# A nanobody against Halococcus TrkA

The target is the potassium transporter protein TrkA from Halococcus, or possibly one domain of it: MVAVVVVVDRGGPIGGALASRIVDDTGQVIFLDGNEHAVERASDAGVDARTVDSSRAGVFDGDGIERADLGLVVSPEDGHNLLVGQFLRLRGVERVVGLVNDPANLDAFAGAGIEPVCATSTLTGVLDARRREPRVGVRSGTTETTVEPHETDEPSRTDDRERLRSDGGRVRPSG

The starting binder is a nanobody of 113 residues: DVQLVESGGGLVQPGGSLRLSCAASESIRSIAVLAWYRQGPGEQRELVAVINNLGYPLYADSVKGRFTISRDNAKNMVYLLMSNLRPEDTAVYYCNRDENGPWGQGTQVTVSS

Here is the predicted structure of the unmutated complex.
Amino acid sequence: MVAVVVVVDRGGPIGGALASRIVDDTGQVIFLDGNEHAVERASDAGVDARTVDSSRAGVFDGDGIERADLGLVVSPEDGHNLLVGQFLRLRGVERVVGLVNDPANLDAFAGAGIEPVCATSTLTGVLDARRREPRVGVRSGTTETTVEPHETDEPSRTDDRERLRSDGGRVRPSG
Amino acid sequence: DVQLVESGGGLVQPGGSLRLSCAASESIRSIAVLAWYRQGPGEQRELVAVINNLGYPLYADSVKGRFTISRDNAKNMVYLLMSNLRPEDTAVYYCNRDENGPWGQGTQVTVSS
């Protein structure tokens, strides 16, 4: 039931932060980065963090990585994310999710069987959603605070967009 | 099927350099991963270096820092620049997109004093 997750970064800000969230939730994450400071911070937060040179093939041969259920490759370099993701799949990691920093590279990730997360579309979507939301906590007594006709029929809110992010139960690779 | 033909091997002294070339019969632009392998006498073929279609390389531990893989999609070429060669680098070198073949004839590299 508990998934083993491998998080790979190369000096970026996301890998360690992501690994820390995962260990707080599940307790089984391995974080790989070549940046010693990033590894040290993650280790201080309780993560199994290892300083590695992810441009060396042997890094992915050891110590629990081939048993991972999920790989998350989240560095600032799309080439790194794609190649490491490809290697993780070759080592038997059945599901790999890759950060795609440049939308032009989305097809390369999909073609390699790596589930892309597009930084641009994700961030612009969230920021635009925040722009559209009414002021938080203020439905003031003034008459002009009534939000204009963005208000549609209520049914659309009860069927939450959370289903877009649901990733169901994990299935074993040999299933 | 794309055909990959290796060249550039030869006899070289320890510490020397060689550049191997791999010429493709068709465009390599859409090929996600291209790699160099080598097979020493009586040994299994082993991965030496990989390069993906975004230009990111990965190396076997034994060659990291000494070898450089590159690809030129416009010329349909893959290269392996080998520096600081050692006797244990002696092998037939193959360029391929798939570990399962088909394999070319390869190019022999012999490092001997």

The site is largely helical. The binder's CDR2 lies across target residues G79, L83 and F87 and reaches the neighbouring stretch from S55 to A57. Numbering runs sequentially along each chain and follows no antibody scheme. Every structure and outcome here is computed, not measured.

## CDR2 and the adjoining edge of CDR1

The first candidate changes N to G at position 52, Y to K at 56, P to D at 57 and L to N at 58. Binder N52 hydrogen-bonds to the target's G79 backbone and Y56 to its R10. Both join L58 against target L83, which P57 only grazes. This variant is predicted to bind far less tightly than the starting design, which remains the running best. No reliable pose emerges, but stripping hydrophobic cover from L83 is a plausible cost.

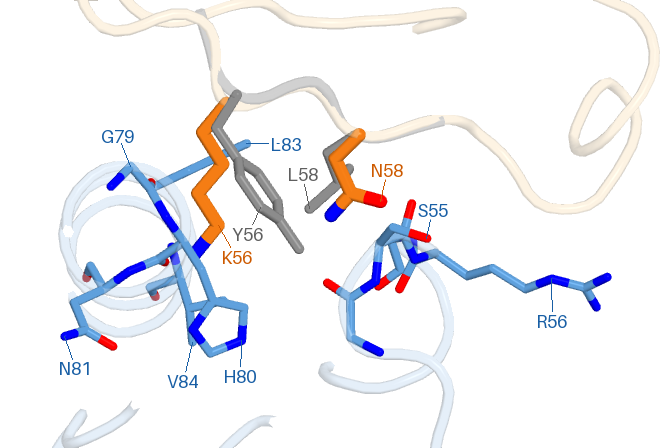
L to N at 58 and Y to K at 56 are overlaid on the earlier pose, with old side chains gray, new ones orange and target residues, including S55, H80 and L83, blue. Throughout, dashed lines are the polar contacts of just the one model drawn; the description keeps to bonds found in a majority of the models.

Next comes A to Q at position 32, where the alanine just brushes target Q86. With glutamine in place, the binder outperforms the running best in the prediction, and the edit is kept. Q32 hydrogen-bonds to the target's G111 backbone and rests against A112, while binder D61 gains a salt bridge with target R56. The longer, polar side chain probably helps by reaching a rim that alanine cannot.

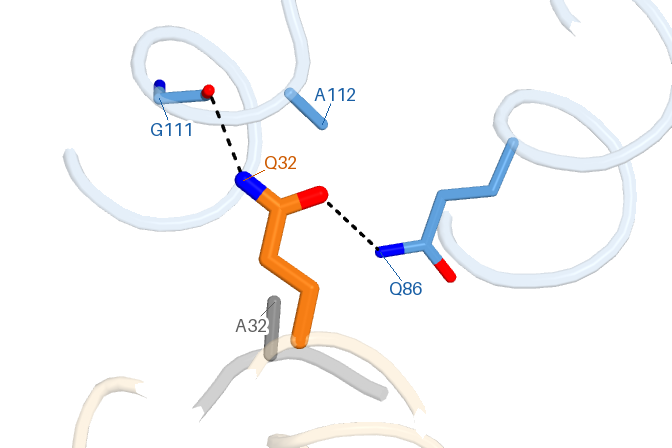
A to Q at 32 is shown with target Q86, G111 and A112.

The following candidate changes Q to W at position 32 and Y to S at 59. The glutamine meets target G111 and A112, and the tyrosine's backbone pairs with that of target S55 and A57. Predicted binding is worse than that of the running best. W32 keeps only the A112 contact, S59 makes no steady contact, and the pose shifts, losing the salt bridge to target R56. Either edit could be responsible.

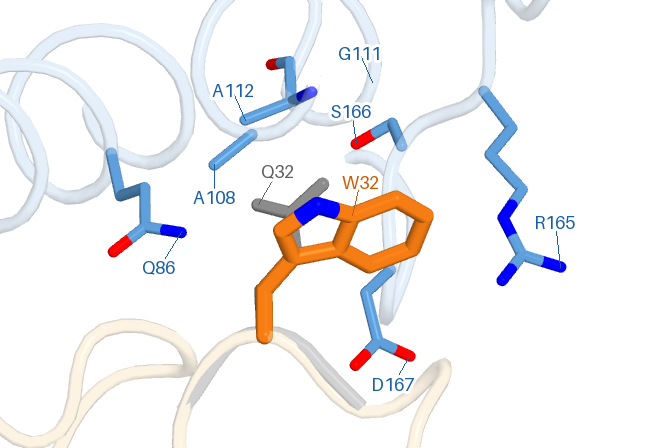
Q to W at 32 is shown in the new pose, near target Q86, A108, G111 and A112.

Another candidate combines V to I at position 33, N to S at 52, L to I at 54 and Y to M at 56. V33 skims target Q86, N52 bonds to target G79 and Q86, L54 lies among target D78, L82 and A108, and Y56 covers target H80 and L83. Together the edits greatly weaken predicted binding and are dropped. With no dependable pose, the loss cannot be traced to particular contacts.

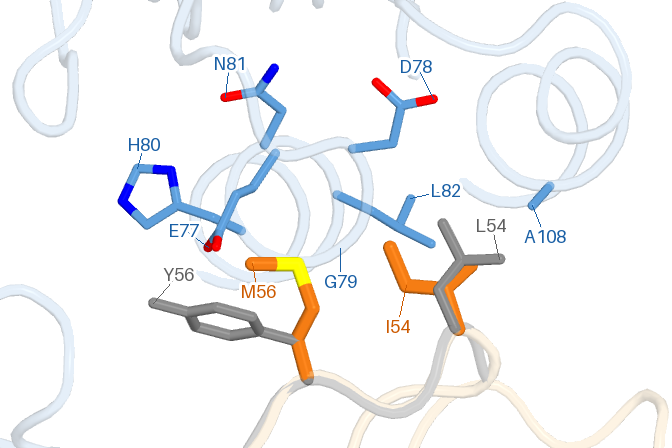
Y to M at 56 and L to I at 54 are overlaid on the earlier pose beside target D78, G79, H80 and L82.

Then come L to W at position 54, Y to L at 56, L to M at 58 and Y to W at 59. The old residues span the target from L82 and N105, across L83 and F87, to the S55 backbone. With these edits, the binder is expected to bind far more strongly, and it becomes the running best.

M58 now reaches target F60 and V84, W54 puts a larger surface on leucine's old patch, L56 covers target G79 and L83, and W59 keeps the backbone pairing. Binder L47 also settles against target F87, although the hydrogen bonds to target G79 and G111 go. Fuller hydrophobic packing is the likely benefit, but no single edit can take the credit.

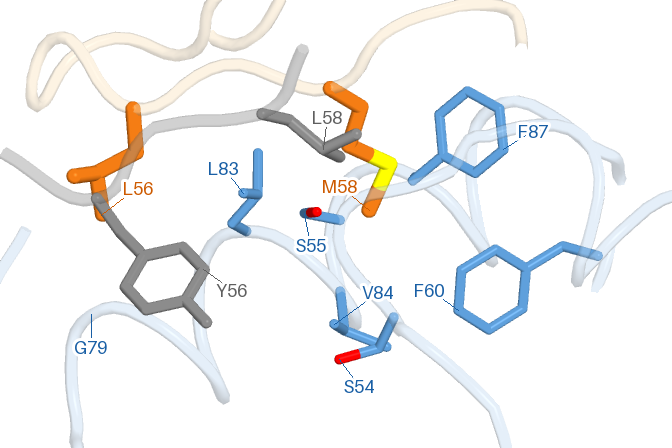
L to M at 58 and Y to L at 56 are shown with target F60, G79, L83, V84 and F87.

## Around target Q86 and F87

The next candidate changes N to I at position 52, N to D at 53, P to V at 57 and M to F at 58. Both asparagines hydrogen-bond to target Q86, P57 grazes the surface, and M58 nestles against target F60 and V84. This variant is predicted to bind far less tightly than the running best. Its placement is uncertain, so disrupted bonding to Q86 and a poorly fitting ring at 58 are only possibilities.

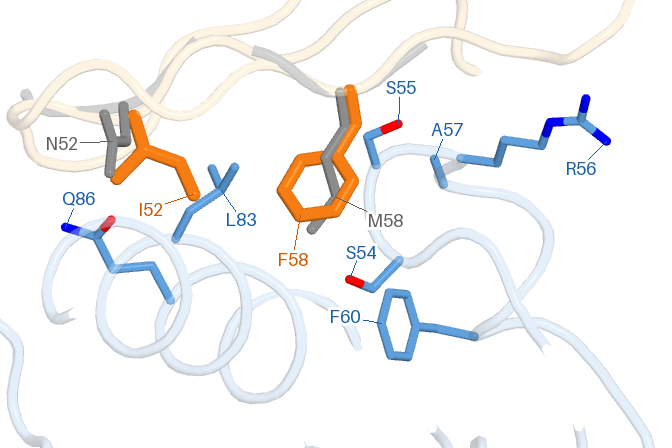
M to F at 58 and N to I at 52 are overlaid on the earlier pose near target F60, L83 and Q86.

Another set is V to P at position 50, N to H at 53, W to F at 54 and R to L at 97. The old residues touch, respectively, target F87, Q86, the L82 patch and, faintly, L90. With these in place, the modelled binder falls far short of the running best. It has no trustworthy pose. Proline may distort the strand entering CDR2, though its effect is not isolated.

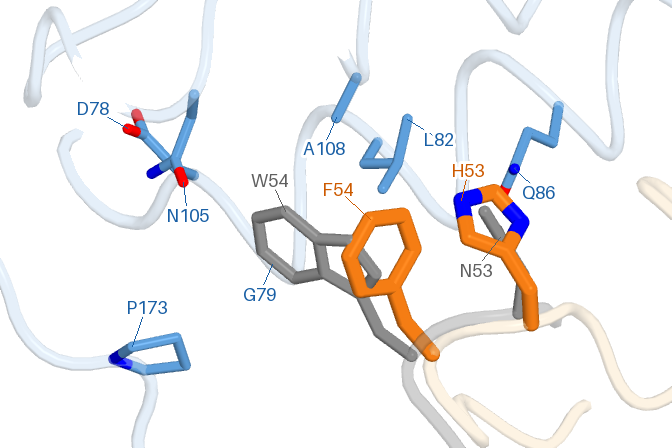
W to F at 54 and N to H at 53 are overlaid on the earlier pose near target L82, Q86, N105 and A108.

Q to E at position 32 alters a side chain that now hydrogen-bonds to target Q86 and lies against A112. Computed binding is far worse than that of the running best, and no pose is clear. Since the shape hardly changes, the likely trouble is partly burying a negative charge while giving up a hydrogen-bond donor.

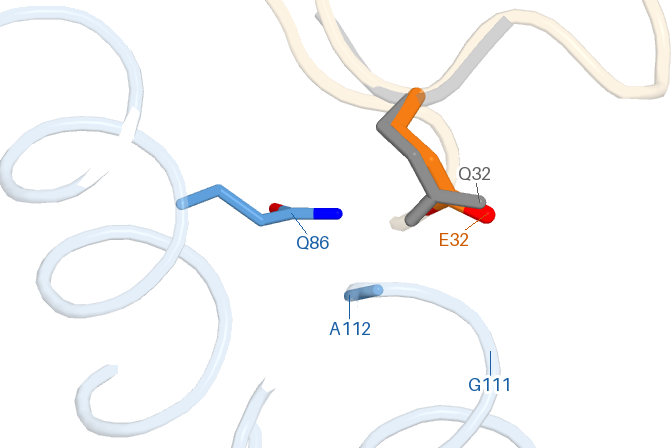
Q to E at 32 is overlaid on the earlier pose beside target Q86, G111 and A112.

The following candidate pairs M to Q at position 58 with E to Q at 99. M58 sits among target F60, L83, V84 and F87, and E99 forms a salt bridge with target R91. The pair sharply weakens predicted binding. The pose is unresolved, but a polar amide in a greasy pocket and the missing charge could each contribute.

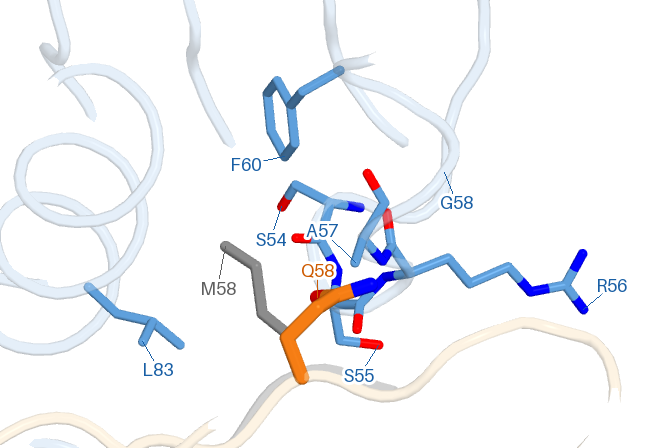
M to Q at 58 is overlaid on the earlier pose near target S55, A57, F60 and L83.

Next are V to L at position 33 and P to I at 57. The valine leans on target Q86, while the proline skims target S55 and L83. With both edits, the binder is expected to bind more strongly, and it becomes the running best. L33 extends to target L90, which binder E99 now touches too. I57 stays peripheral, so the contacts point toward the leucine without proving it responsible.

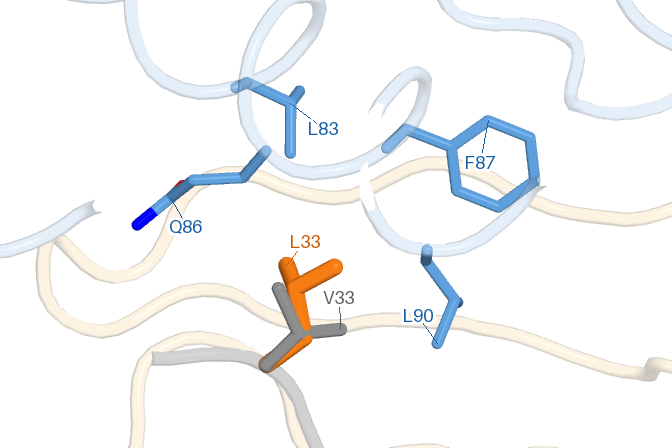
V to L at 33 is shown with target L83, Q86, F87 and L90.

## The CDR1 contacts

One candidate changes Q to N at position 32 and I to T at 57. Q32 meets target Q86 and A112, and I57 has little contact. This variant may well bind as tightly as the running best, according to the prediction, and is not adopted. N32 retains A112 but loses the bond to Q86, suggesting that this bond is dispensable.

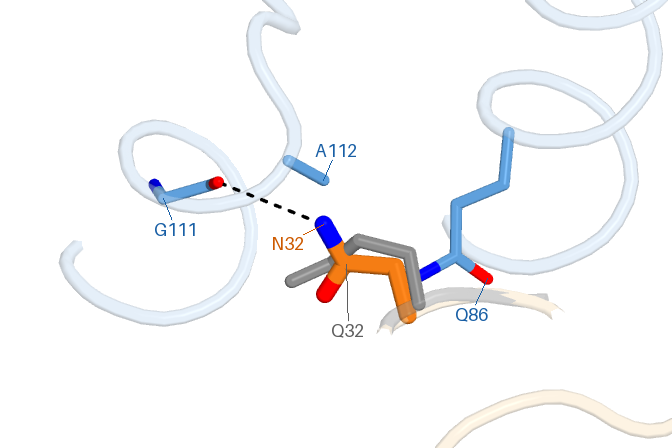
Q to N at 32 is shown with target Q86, G111 and A112.

Q to L at position 32 replaces the same amide beside target Q86 and A112 with a hydrocarbon. With leucine in place, the modelled binder underperforms the running best. L32 touches A112 just as asparagine does, so the contacts alone do not explain the difference. This rim seems to prefer a neutral, polar group.

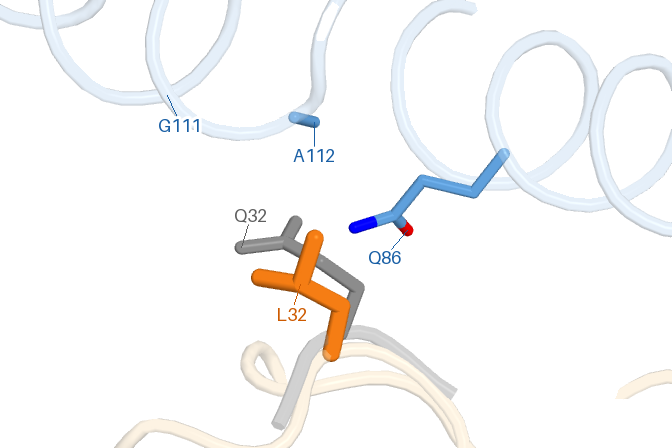
Q to L at 32 is shown with target Q86, G111 and A112.

L to F at position 33 enlarges the residue lying against target Q86 and L90. Predicted binding is far worse than that of the running best. The ring adds contacts with target L83 and F87, while binder E99 no longer rests on L90. It probably crowds the site, so that touching more residues gives a poorer fit.

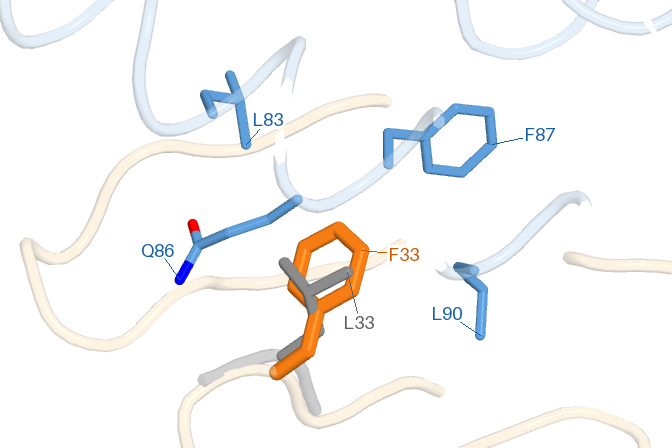
L to F at 33 is shown with target L83, Q86, F87 and L90.

## The CDR2 face and its flanking loops

I to T at position 57 now comes alone, at a residue that only brushes target S55 and L83. The edit leaves predicted binding about as it is, and isoleucine stays. Threonine makes the same glancing contacts, presumably too slight for its polarity to matter.

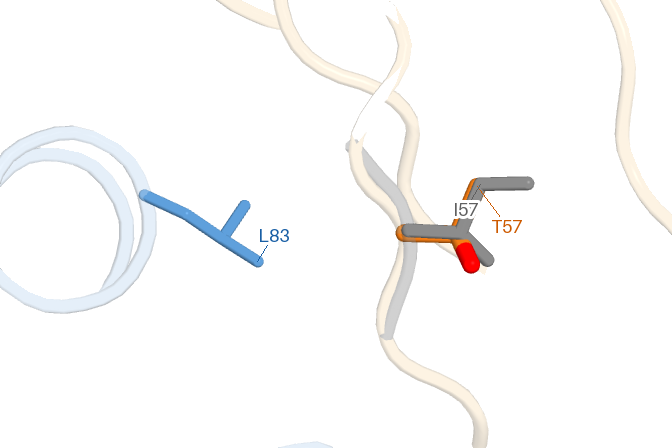
I to T at 57 is shown with target L83.

The next candidate changes W to F at position 54, on the target's L82 patch, and M to S at 58, beside its F60 and V84. With these, the binder is expected to bind far more weakly than the running best. No convincing pose results. Both side chains shrink, so lost packing is plausible at either place.

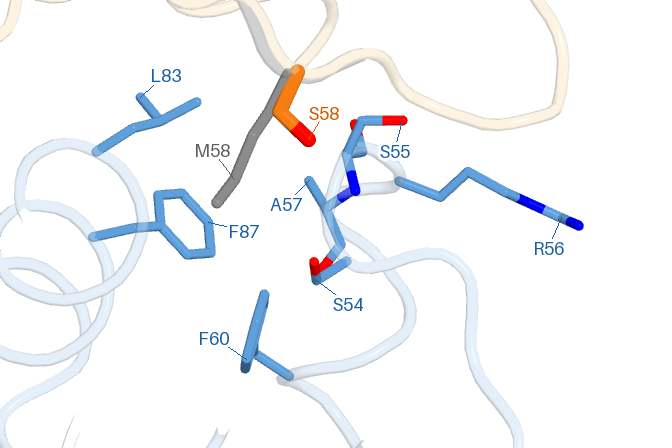
M to S at 58 is overlaid on the earlier pose near target F60, L83 and F87.

D to L at position 98 changes a CDR3 residue that scarcely reaches target L90. Taken alone, it is predicted to give looser binding than the running best. L98 gains packing against target F87 and L90, which does not explain the loss. Perhaps aspartate helps to shape the loop.

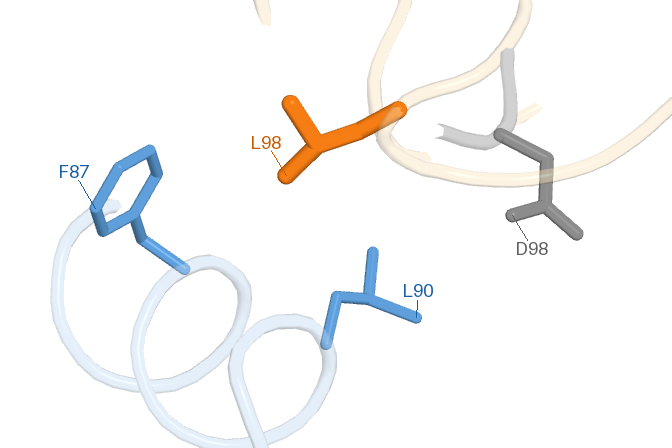
D to L at 98 is shown in the new pose with target F87 and L90.

I to L at position 57 rearranges the side chain skimming target S55 and L83. With leucine in place, the modelled binder roughly matches the running best, which is retained. Contact remains marginal, consistent with a tolerant position.

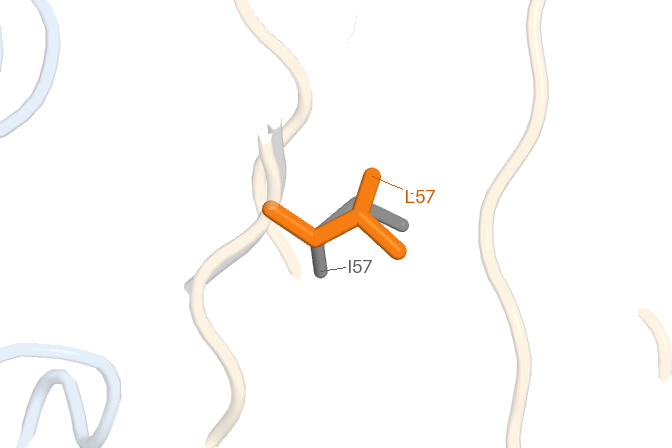
I to L at 57 is shown in the new pose, with no target residue near enough to draw.

Q to P at position 32 replaces the glutamine that bonds to target Q86 and rests on A112. Computed binding is worse than that of the running best. Proline loses A112 and only grazes Q86. It lacks a polar side chain and may also constrain CDR1.

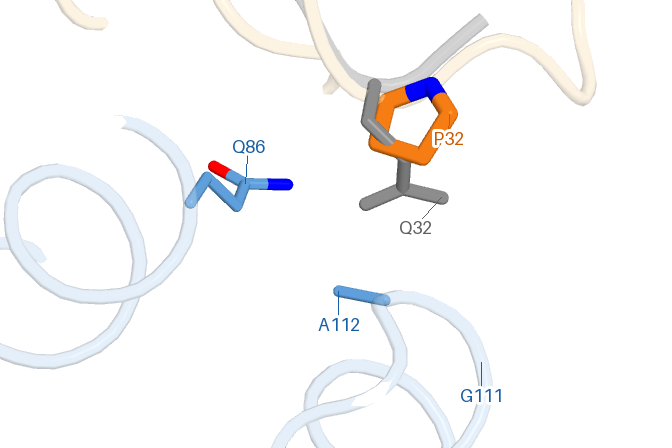
Q to P at 32 is shown with target Q86, G111 and A112.

## The whole interface

The best design overall is: DVQLVESGGGLVQPGGSLRLSCAASESIRSIQLLAWYRQGPGEQRELVAVINNWGLIMWADSVKGRFTISRDNAKNMVYLLMSNLRPEDTAVYYCNRDENGPWGQGTQVTVSS

It carries Q32, L33, W54, L56, I57, M58 and W59, and is predicted to bind far better than the start, with a confidently modelled interface.

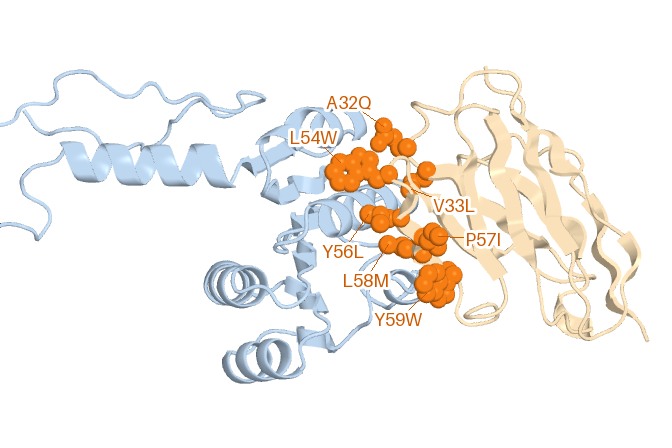
The final complex has the target in pale blue, the binder in pale orange and the side chains that differ from the start as orange spheres.

The predictions favor a well-filled hydrophobic centre. Binder M58 reaches target F60 and V84, W54 covers the target's L82 patch, L56 meets its L83, and L47 and V50 flank its F87. The support for a flexible hydrophobe at 58 and a large aromatic at 54 comes only from combined edits.

Polar contacts surround that centre, though these are not tested singly. Binder N52 and N53 bond to target Q86, the backbone at 59 pairs with target S55 and A57, and binder D61 and E99 form salt bridges with target R56 and R91.

Elsewhere on the binder, the predictions favor a neutral amide at 32 and leucine at 33, and accept isoleucine, leucine or threonine at 57. They disfavor glutamate, leucine or proline at 32, phenylalanine at 33, leucine at 98, and combinations that put a polar side chain at 58.